Fitting a minibinder to a helix-turn-helix regulator from Weissella confusa

The chemical problem at this site was how to cover a largely greasy helical surface, rich in aromatic and aliphatic side chains, that also carried hydroxyl groups and positive charges. The target was a helix-turn-helix transcriptional regulator from Weissella confusa, possibly just one domain of it, and the binder had 64 residues. None of these binders was made or assayed; all structures and binding effects were computed.

Target sequence: MGTQNLAERINEIRTEKNIAIDEIEAAGVSRSQYYRFIRGEASLTAVELWQIEMLFSISFSELMEGVAEKPYQLNIGELAQLPDADLIRERERVMAAYDEQRFPLGMQVMHVINIILARRQGIDYSDDVKALYDDFRKLKSFSLFEMRVTSLIGIDLTPKRFLTLYQKFIESV

Starting binder: SIEEKAIEVAEELGLTPEDGRKALRRQKEAAARGERFFGILPFDDIEFFFFAGWYLVQEARRRQ

Here is the predicted structure of the unmutated complex.
């Protein structure tokens, strides 16, 4: 898990690579904007972040590796292969990492993990499936996350609910 | 069983139980040949069932 905010991570990489502020400015991020960003007084635009990635010769995945609060890069297939202890640990991690009032992702991943664990133990998980269905049926289209979760839970849905989500899956490819 | 689930979906689409069994068999054979569905190569029963749905939906549309 990352231990820094985004600004700290960016400035650490800059200093480790000996990149001068003049180079940041030449890449299209003003000196004043960069310093305000580092001090927590401003945000970078998406274009500015992309310019920094190019200047630093890093990928977005590499940048976010050290950041504590980040979009979850979901690998549902990998979750399904973890032993129970690792799944329990990951469930604790996602619930701590994502404020449920701001982000639905933590609760959704928790439900996925609950389903995997319950399937292994022969325990009822219908509430977890229903929660994911209720969230996903509201969407007009799916991103990769919903597509992978839907592939995992489809067998637990009634035929009508399966086809409801399946149509969204098909339309999103 | 995933066969029972495939049959239930087939019947919801107005198809027959044999259509459900055939869709699942066809999907498993396609996966065995390395055929990807939406960029994914299915490898377990849950995924075999899920992607059998593609064949079922196409068959239901063809019969309309």
């Amino acid at each position: 898990m990352g231990t820094q905010n985004l600004a700290e991570r960016i400035n650490e990489i800059r200093t480790e690579k000996n990149i001068a502020i003049d180079e940041i400015e030449a890449a299209g991020v003003s000196r004043s904007q960069y310093y305000r960003f580092i001090r927590g007084e401003a945000s970078l635009t998406a274009v500015e972040l992309w310019q920094i990635e190019m200047l630093f010769s890093i990928s977005f995945s590499e940048l976010m590796e050290g950041v504590a609060e980040k979009p979850y890069q979901l690998n549902i297939g990998e979750l399904a292969q973890l032993p129970d202890a690792d799944l329990i640990r990951e469930r604790e991690r996602v619930m701590a990492a994502y404020d449920e009032q701001r982000f639905p992702l933590g609760m959704q991943v928790m439900h996925v993990i609950n389903i995997i664990l319950a399937r292994r133990q022969g325990i009822d998980y219908s509430d977890d499936v229903k929660a994911l269905y209720d969230d996903f049926r509201k969407l007009k289209s799916f991103s990769l996350f919903e597509m992978r979760v839907t592939s995992l839970i489809g067998i637990d849905l009634t035929p009508k609910r399966f086809l409801t989500l399946y149509q969204k899956f098909i339309e999103s490819v | 069983s995933i066969e029972e689930k495939a049959i239930e979906v087939a019947e919801e689409l107005g198809l027959t139980p044999e259509d459900g069994r055939k869709a699942l068999r066809r999907q498993k054979e396609a996966a065995a040949r390395g055929e990807r569905f939406f960029g994914i190569l299915p490898f377990d029963d849950i995924e075999f069932f899920f992607f059998a749905g593609w064949y079922l939906v196409q068959e239901a549309r063809r019969r309309q």

Below, residues numbered up to 64 belong to the binder, and those above 100 to the target. In the starting model, the binder's first helix lay against Ile155 and the stretch from Pro159 to Leu163, a loop reached Arg148, Phe169 and Val173, and the third helix ran across the site. Each mutant was built from, and compared with, the working design, meaning the leader at that point.

The first mutant combined Ile46 to Pro and Phe50 to Met, both in the third helix. Its predicted affinity was severely compromised. Ile46 had rested on the target's Leu152 and Ile155, which proline failed to hold. Met50 kept the ring's neighbours, Thr150, Ser151, Phe162, Tyr166 and Phe169, but lost the backbone hydrogen bond to Tyr166, and the binder shifted. Either mutation could have been responsible.

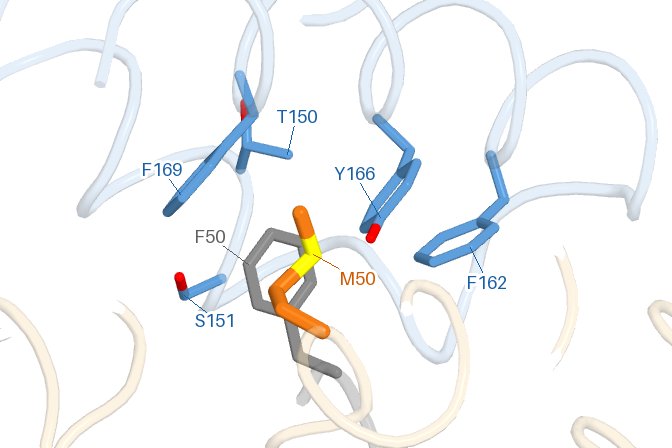
Phe50 to Met near Thr150, Ser151, Phe162, Tyr166 and Phe169, with the old side chain gray, the new one orange and target residues blue. Only one of the repeated predictions is pictured each time, with dashes for its possible hydrogen bonds; only those that persist from model to model count as bonds in the text.

The binder was next altered by Glu8 to Arg in the first helix and Phe38 to Ala in the loop. Its modelled grip stayed about as it was, so the starting design remained in place. Position 8 only grazed Pro159 with either charge. Alanine gave up the ring's packing against Phe169 and Val173, merely brushing Met147 and Phe169, which suggested that the ring was dispensable.

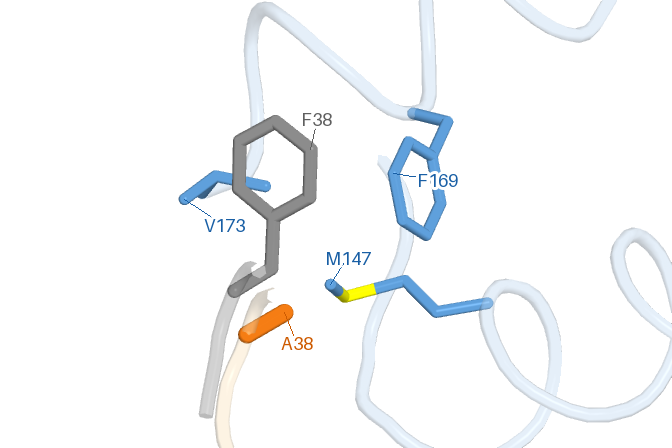
Phe38 to Ala beside the target's Met147, Phe169 and Val173.

The predicted effect of Phe38 to Leu, Ile40 to Trp and Phe49 to Ala was strongly negative. No reliable bound arrangement emerged. Ile40 had leaned on Arg148 from the loop, and Phe49 had covered Gly154, Ile155 and Phe162 from the third helix. Since position 38 had tolerated alanine, crowding by tryptophan or a hole at 49 seemed the likelier cause.

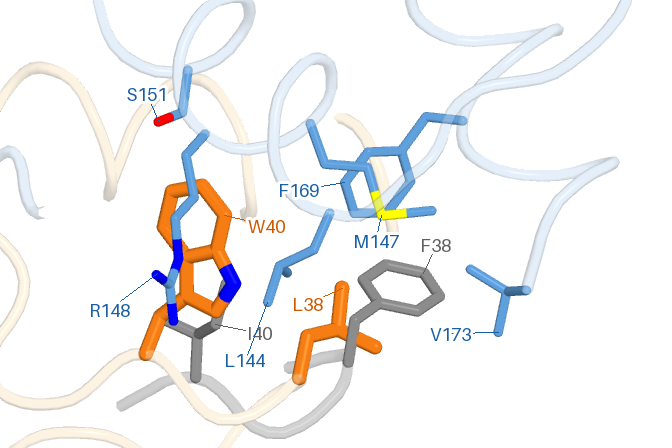
Ile40 to Trp and Phe38 to Leu, with Leu144, Met147, Arg148, Phe169 and Val173.

With Ile40 to Val, Ile46 to Phe and Phe50 to Met, the modelled association deteriorated sharply. Val40 met Leu144 instead of Arg148, and Phe46 traded Leu152 for Ser151. Met50 kept the backbone hydrogen bond this time and added Met147, but the unmutated Phe49 came away from Gly154 and Ile155. The repacking may have disturbed that neighbouring ring.

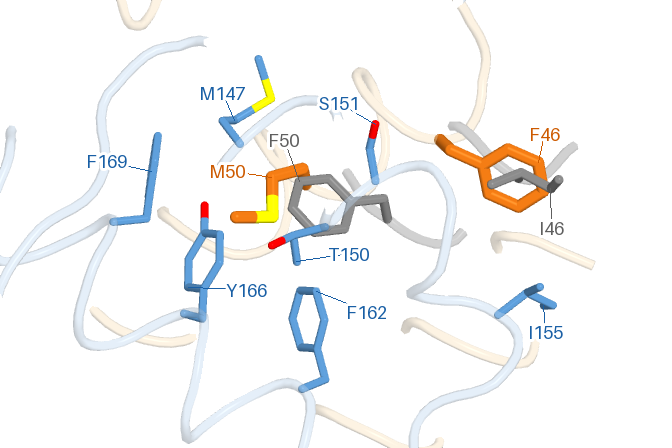
Phe50 to Met and Ile46 to Phe, with Ser151, Ile155, Phe162, Tyr166 and Phe169.

For Phe49 to Leu together with Phe50 to Leu, expected affinity was badly compromised. The binder could not be placed with any certainty. Leucine is hydrophobic too, but it probably could not replace the broad, flat faces these rings had presented around Phe162.

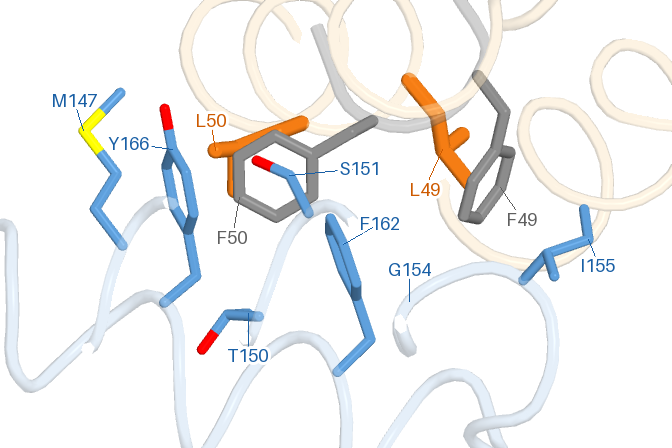
Phe50 to Leu and Phe49 to Leu, with Ser151, Gly154, Ile155, Phe162 and Tyr166.

Another mutant carried Phe38 to His, Ile46 to Asp and Phe51 to Trp. Its predicted grip was tightened, and it became the working design. Asp46 formed a salt bridge with the target's Arg119, where isoleucine had offered only hydrophobic contact. Trp51, in the third helix, settled against Phe169, which the smaller ring had only skimmed, while His38 kept just a light touch on Val173. Ile40 and Phe50 also reached Met147. The charge pair and larger ring were both plausible contributors, but neither was tried alone.

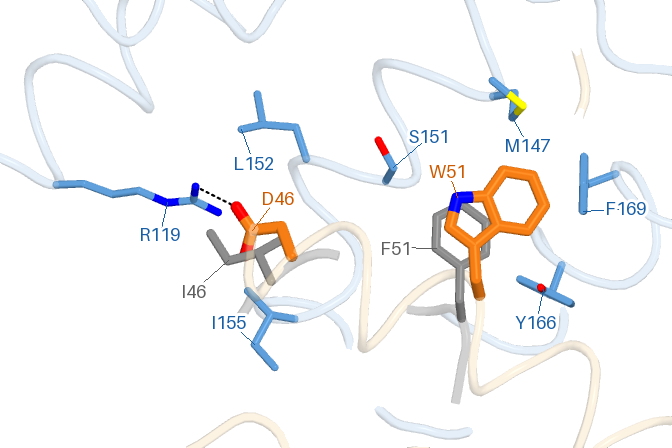
Ile46 to Asp and Phe51 to Trp, with Arg119, Met147, Leu152, Ile155 and Phe169.

The computed effect of Phe43 to Ser and Glu47 to Asp was positive, and both were carried forward. Loop position 43 had no lasting hold on the target in either form. Glu47, in the third helix, had only brushed Ser151, whereas Asp47 hydrogen-bonded to it. The shorter side chain may have positioned its carboxylate better, although removing the loop's ring could also have helped.

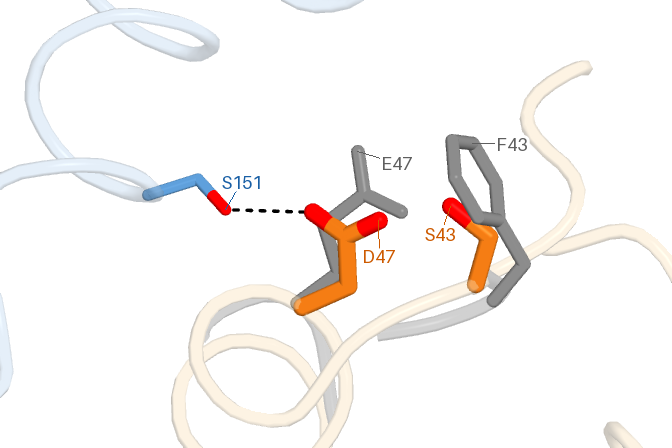
Glu47 to Asp and Phe43 to Ser, with the target's Ser151.

With Trp51 to Phe, Gly53 to Ala and Trp54 to Tyr, all in the third helix, the predicted association seemed to hold, and the working design was retained. Phe51 loosened the packing on Met147 and Phe169. Tyr54 kept the backbone hydrogen bond to Tyr166 but gave up Phe169, Ile170 and Val173. Meanwhile Ala53 nestled against Phe162 and Tyr166, and Phe37 reached Met147 and Phe169, perhaps offsetting those losses.

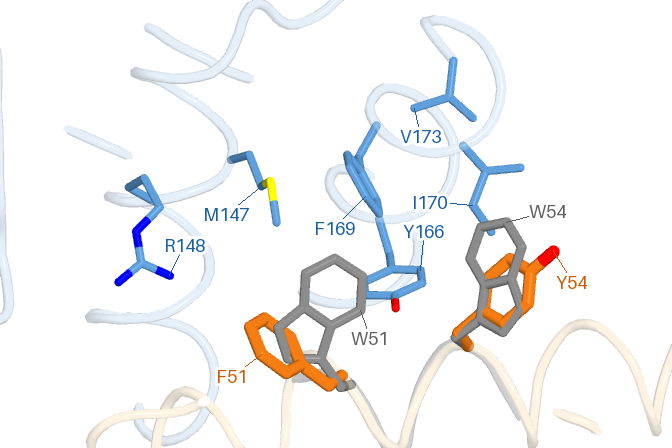
Trp54 to Tyr and Trp51 to Phe, with Met147, Tyr166, Phe169, Ile170 and Val173.

For Lys5 to Leu, Phe50 to Ile and Gly53 to Lys, predicted affinity was heavily compromised. No convincing complex formed. Lys5, in the first helix, had lain along Ile155 and hydrogen-bonded to the Leu157 backbone, something a leucine side chain cannot do. The mutant also removed the central ring and put a long, charged residue where glycine had sat beside Tyr166.

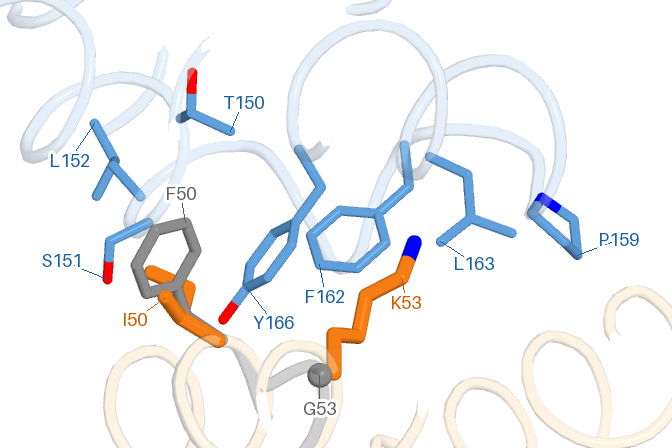
Phe50 to Ile and Gly53 to Lys, overlaid on the working design's pose near Ser151, Phe162, Leu163 and Tyr166.

The binder was then altered by Phe49 to Leu and Phe50 to Asp. Its modelled grip was greatly loosened. Leu49 kept Ile155 and Phe162 but lost Gly154. Asp50 gained a hydrogen bond to Ser151 while abandoning Met147, Thr150, Phe162 and Phe169, and the salt bridge from Asp46 to Arg119 disappeared. The new bond was probably poor compensation for placing a charge among hydrophobic residues.

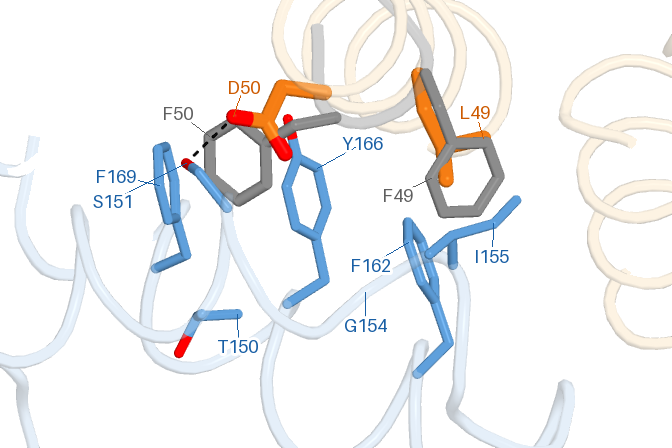
Phe50 to Asp and Phe49 to Leu, with Ser151, Gly154, Ile155, Phe162 and Phe169.

The expected effect of Asp46 to Lys, Trp51 to Thr and Trp54 to Tyr was negative. Lys46 still touched Leu152 but could not pair with the like-charged Arg119. Thr51 lost Met147 and Phe169, and Tyr54 lay against Tyr166 instead of Phe169, Ile170 and Val173. Tyr54 had appeared in a neutral mutant, so suspicion fell more on the other mutations, though Ala53 was now absent.

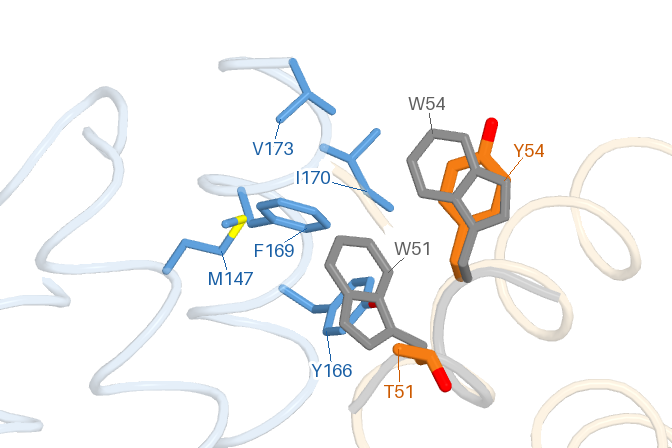
Trp54 to Tyr and Trp51 to Thr, with Met147, Tyr166, Phe169, Ile170 and Val173.

With Gln27 to Val in the second helix, plus Gln58 to Glu and Arg61 to Lys in the third, the modelled association seemed to improve. This became the working design. Positions 27 and 58 stayed clear of the target, Lys61 only grazed Ile170 where arginine had also grazed Gln167, and Trp51 lost Met147. The contacts did not explain the gain.

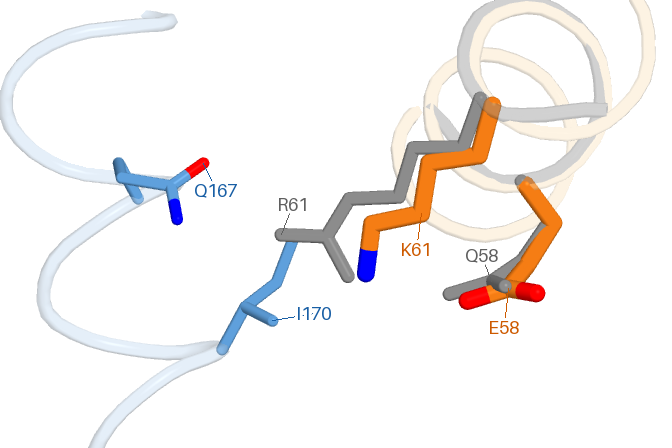
Arg61 to Lys and Gln58 to Glu, with the target's Gln167 and Ile170.

For Thr16 to Ser, His38 to Arg and Gly53 to Ala, predicted affinity was essentially unaltered, and the mutations were not kept. Loop position 16 stayed off the target, and Arg38 rested on Val173 as histidine had. Ala53 again fitted against Phe162 and Tyr166, so there appeared to be room for a methyl group, without an evident benefit.

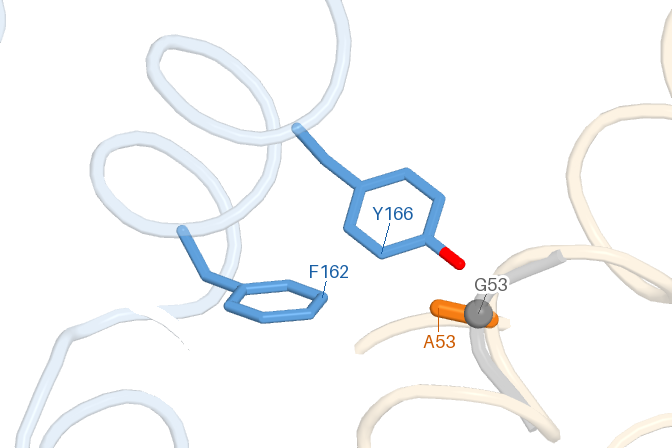
Gly53 to Ala beside the target's Phe162 and Tyr166.

A further mutant introduced Lys5 to Glu, His38 to Gly and Lys61 to Arg. Its computed grip was loosened. Glu5 still lay along Ile155, but a carboxylate could not donate lysine's hydrogen bond to the Leu157 backbone. Gly38 let go of Val173, Ile40 lost Met147, and Arg61 made no lasting contact. The missing bond or a floppier loop could have accounted for the decline.

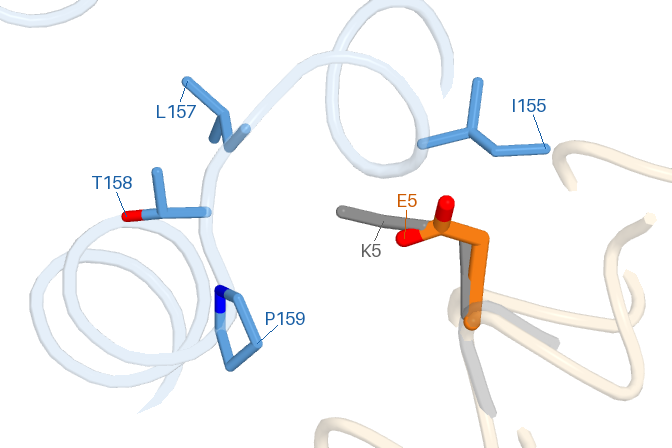
Lys5 to Glu, with the target's Ile155, Leu157, Thr158 and Pro159.

The predicted effect of Phe50 to Ile and Gly53 to Lys, this time leaving Lys5 intact, was strongly negative. Again no dependable binding position was found, so this pair was damaging without any change at position 5. Branched isoleucine may have filled the ring's space poorly, or lysine may have crowded Phe162 and Tyr166.

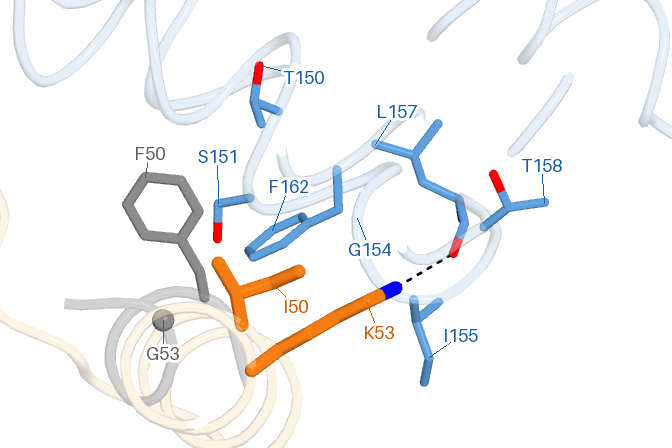
Phe50 to Ile and Gly53 to Lys, with Thr150, Ser151, Gly154, Ile155 and Phe162.

With Glu8 to Met, Leu13 to Lys and Phe50 to Trp, the modelled association deteriorated greatly. Met8 gained packing against Pro159, while Lys13 brought a charge to the first helix's contact with Leu163. Trp50 kept most of phenylalanine's partners but lost Met147. Asp47 also lost its bond to Ser151, and Ile40 left Arg148, suggesting that the larger ring might have displaced its neighbours.

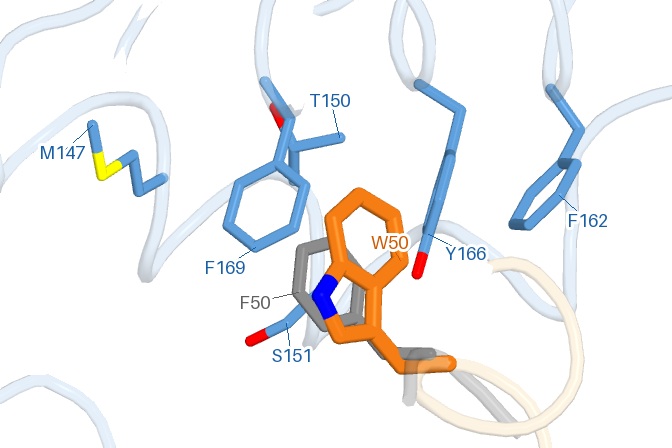
Phe50 to Trp, with Thr150, Ser151, Phe162, Tyr166 and Phe169.

For Val9 to Ala, Phe49 to Asn and Phe50 to Trp, expected affinity was severely compromised. The prediction gave no trustworthy complex. Val9 had sat among Pro159, Phe162 and Leu163, so the mutations probably disturbed the hydrophobic cover around Phe162 by shrinking one residue, making another polar and enlarging the third.

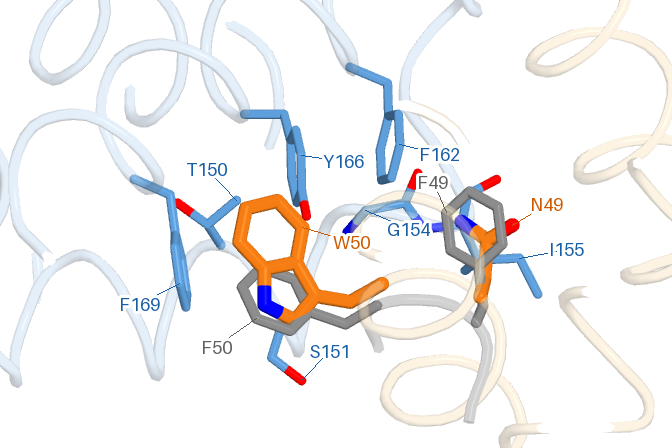
Phe50 to Trp and Phe49 to Asn, with Gly154, Ile155, Phe162, Tyr166 and Phe169.

The best design overall was the one that added Val27, Glu58 and Lys61 to the earlier His38, Ser43, Asp46, Asp47 and Trp51. It was predicted to bind far better than the start, with a confidently modelled interface.

Final binder: SIEEKAIEVAEELGLTPEDGRKALRRVKEAAARGERFHGILPSDDDDFFFWAGWYLVEEAKRRQ

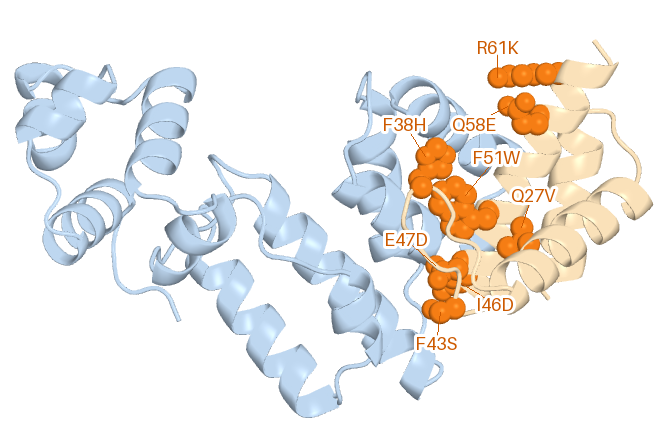
The whole final complex, with the target pale blue, the binder pale orange and side chains differing from the start as orange spheres.

The predictions favored a hydrophobic core on the third helix, with phenylalanine at 49 over the target's Gly154, Ile155 and Phe162, and at 50 among Met147, Thr150, Ser151, Phe162, Tyr166 and Phe169. Every mutant replacing either ring fared far worse, although each carried other mutations. Trp51, Trp54 and Val57 extended the cover to Phe169 and Ile170, with smaller aromatics at 51 and 54 tolerated alongside Ala53. Ile2, Val9 and Leu13 on the first helix, and Ile40 in the loop, supplied aliphatic contacts.

Around that core, the predictions favored matched polar groups: Asp46 paired with Arg119, Asp47 with Arg148 and Ser151, and Lys5 with the Leu157 backbone. Position 38 accepted varied side chains, while 53 appeared to need glycine or alanine. The changes to avoid, judging from these combined mutants, were reversing the charge at 5 or 46, putting lysine at 53, and making 49 or 50 smaller, polar or, at 50, bulkier.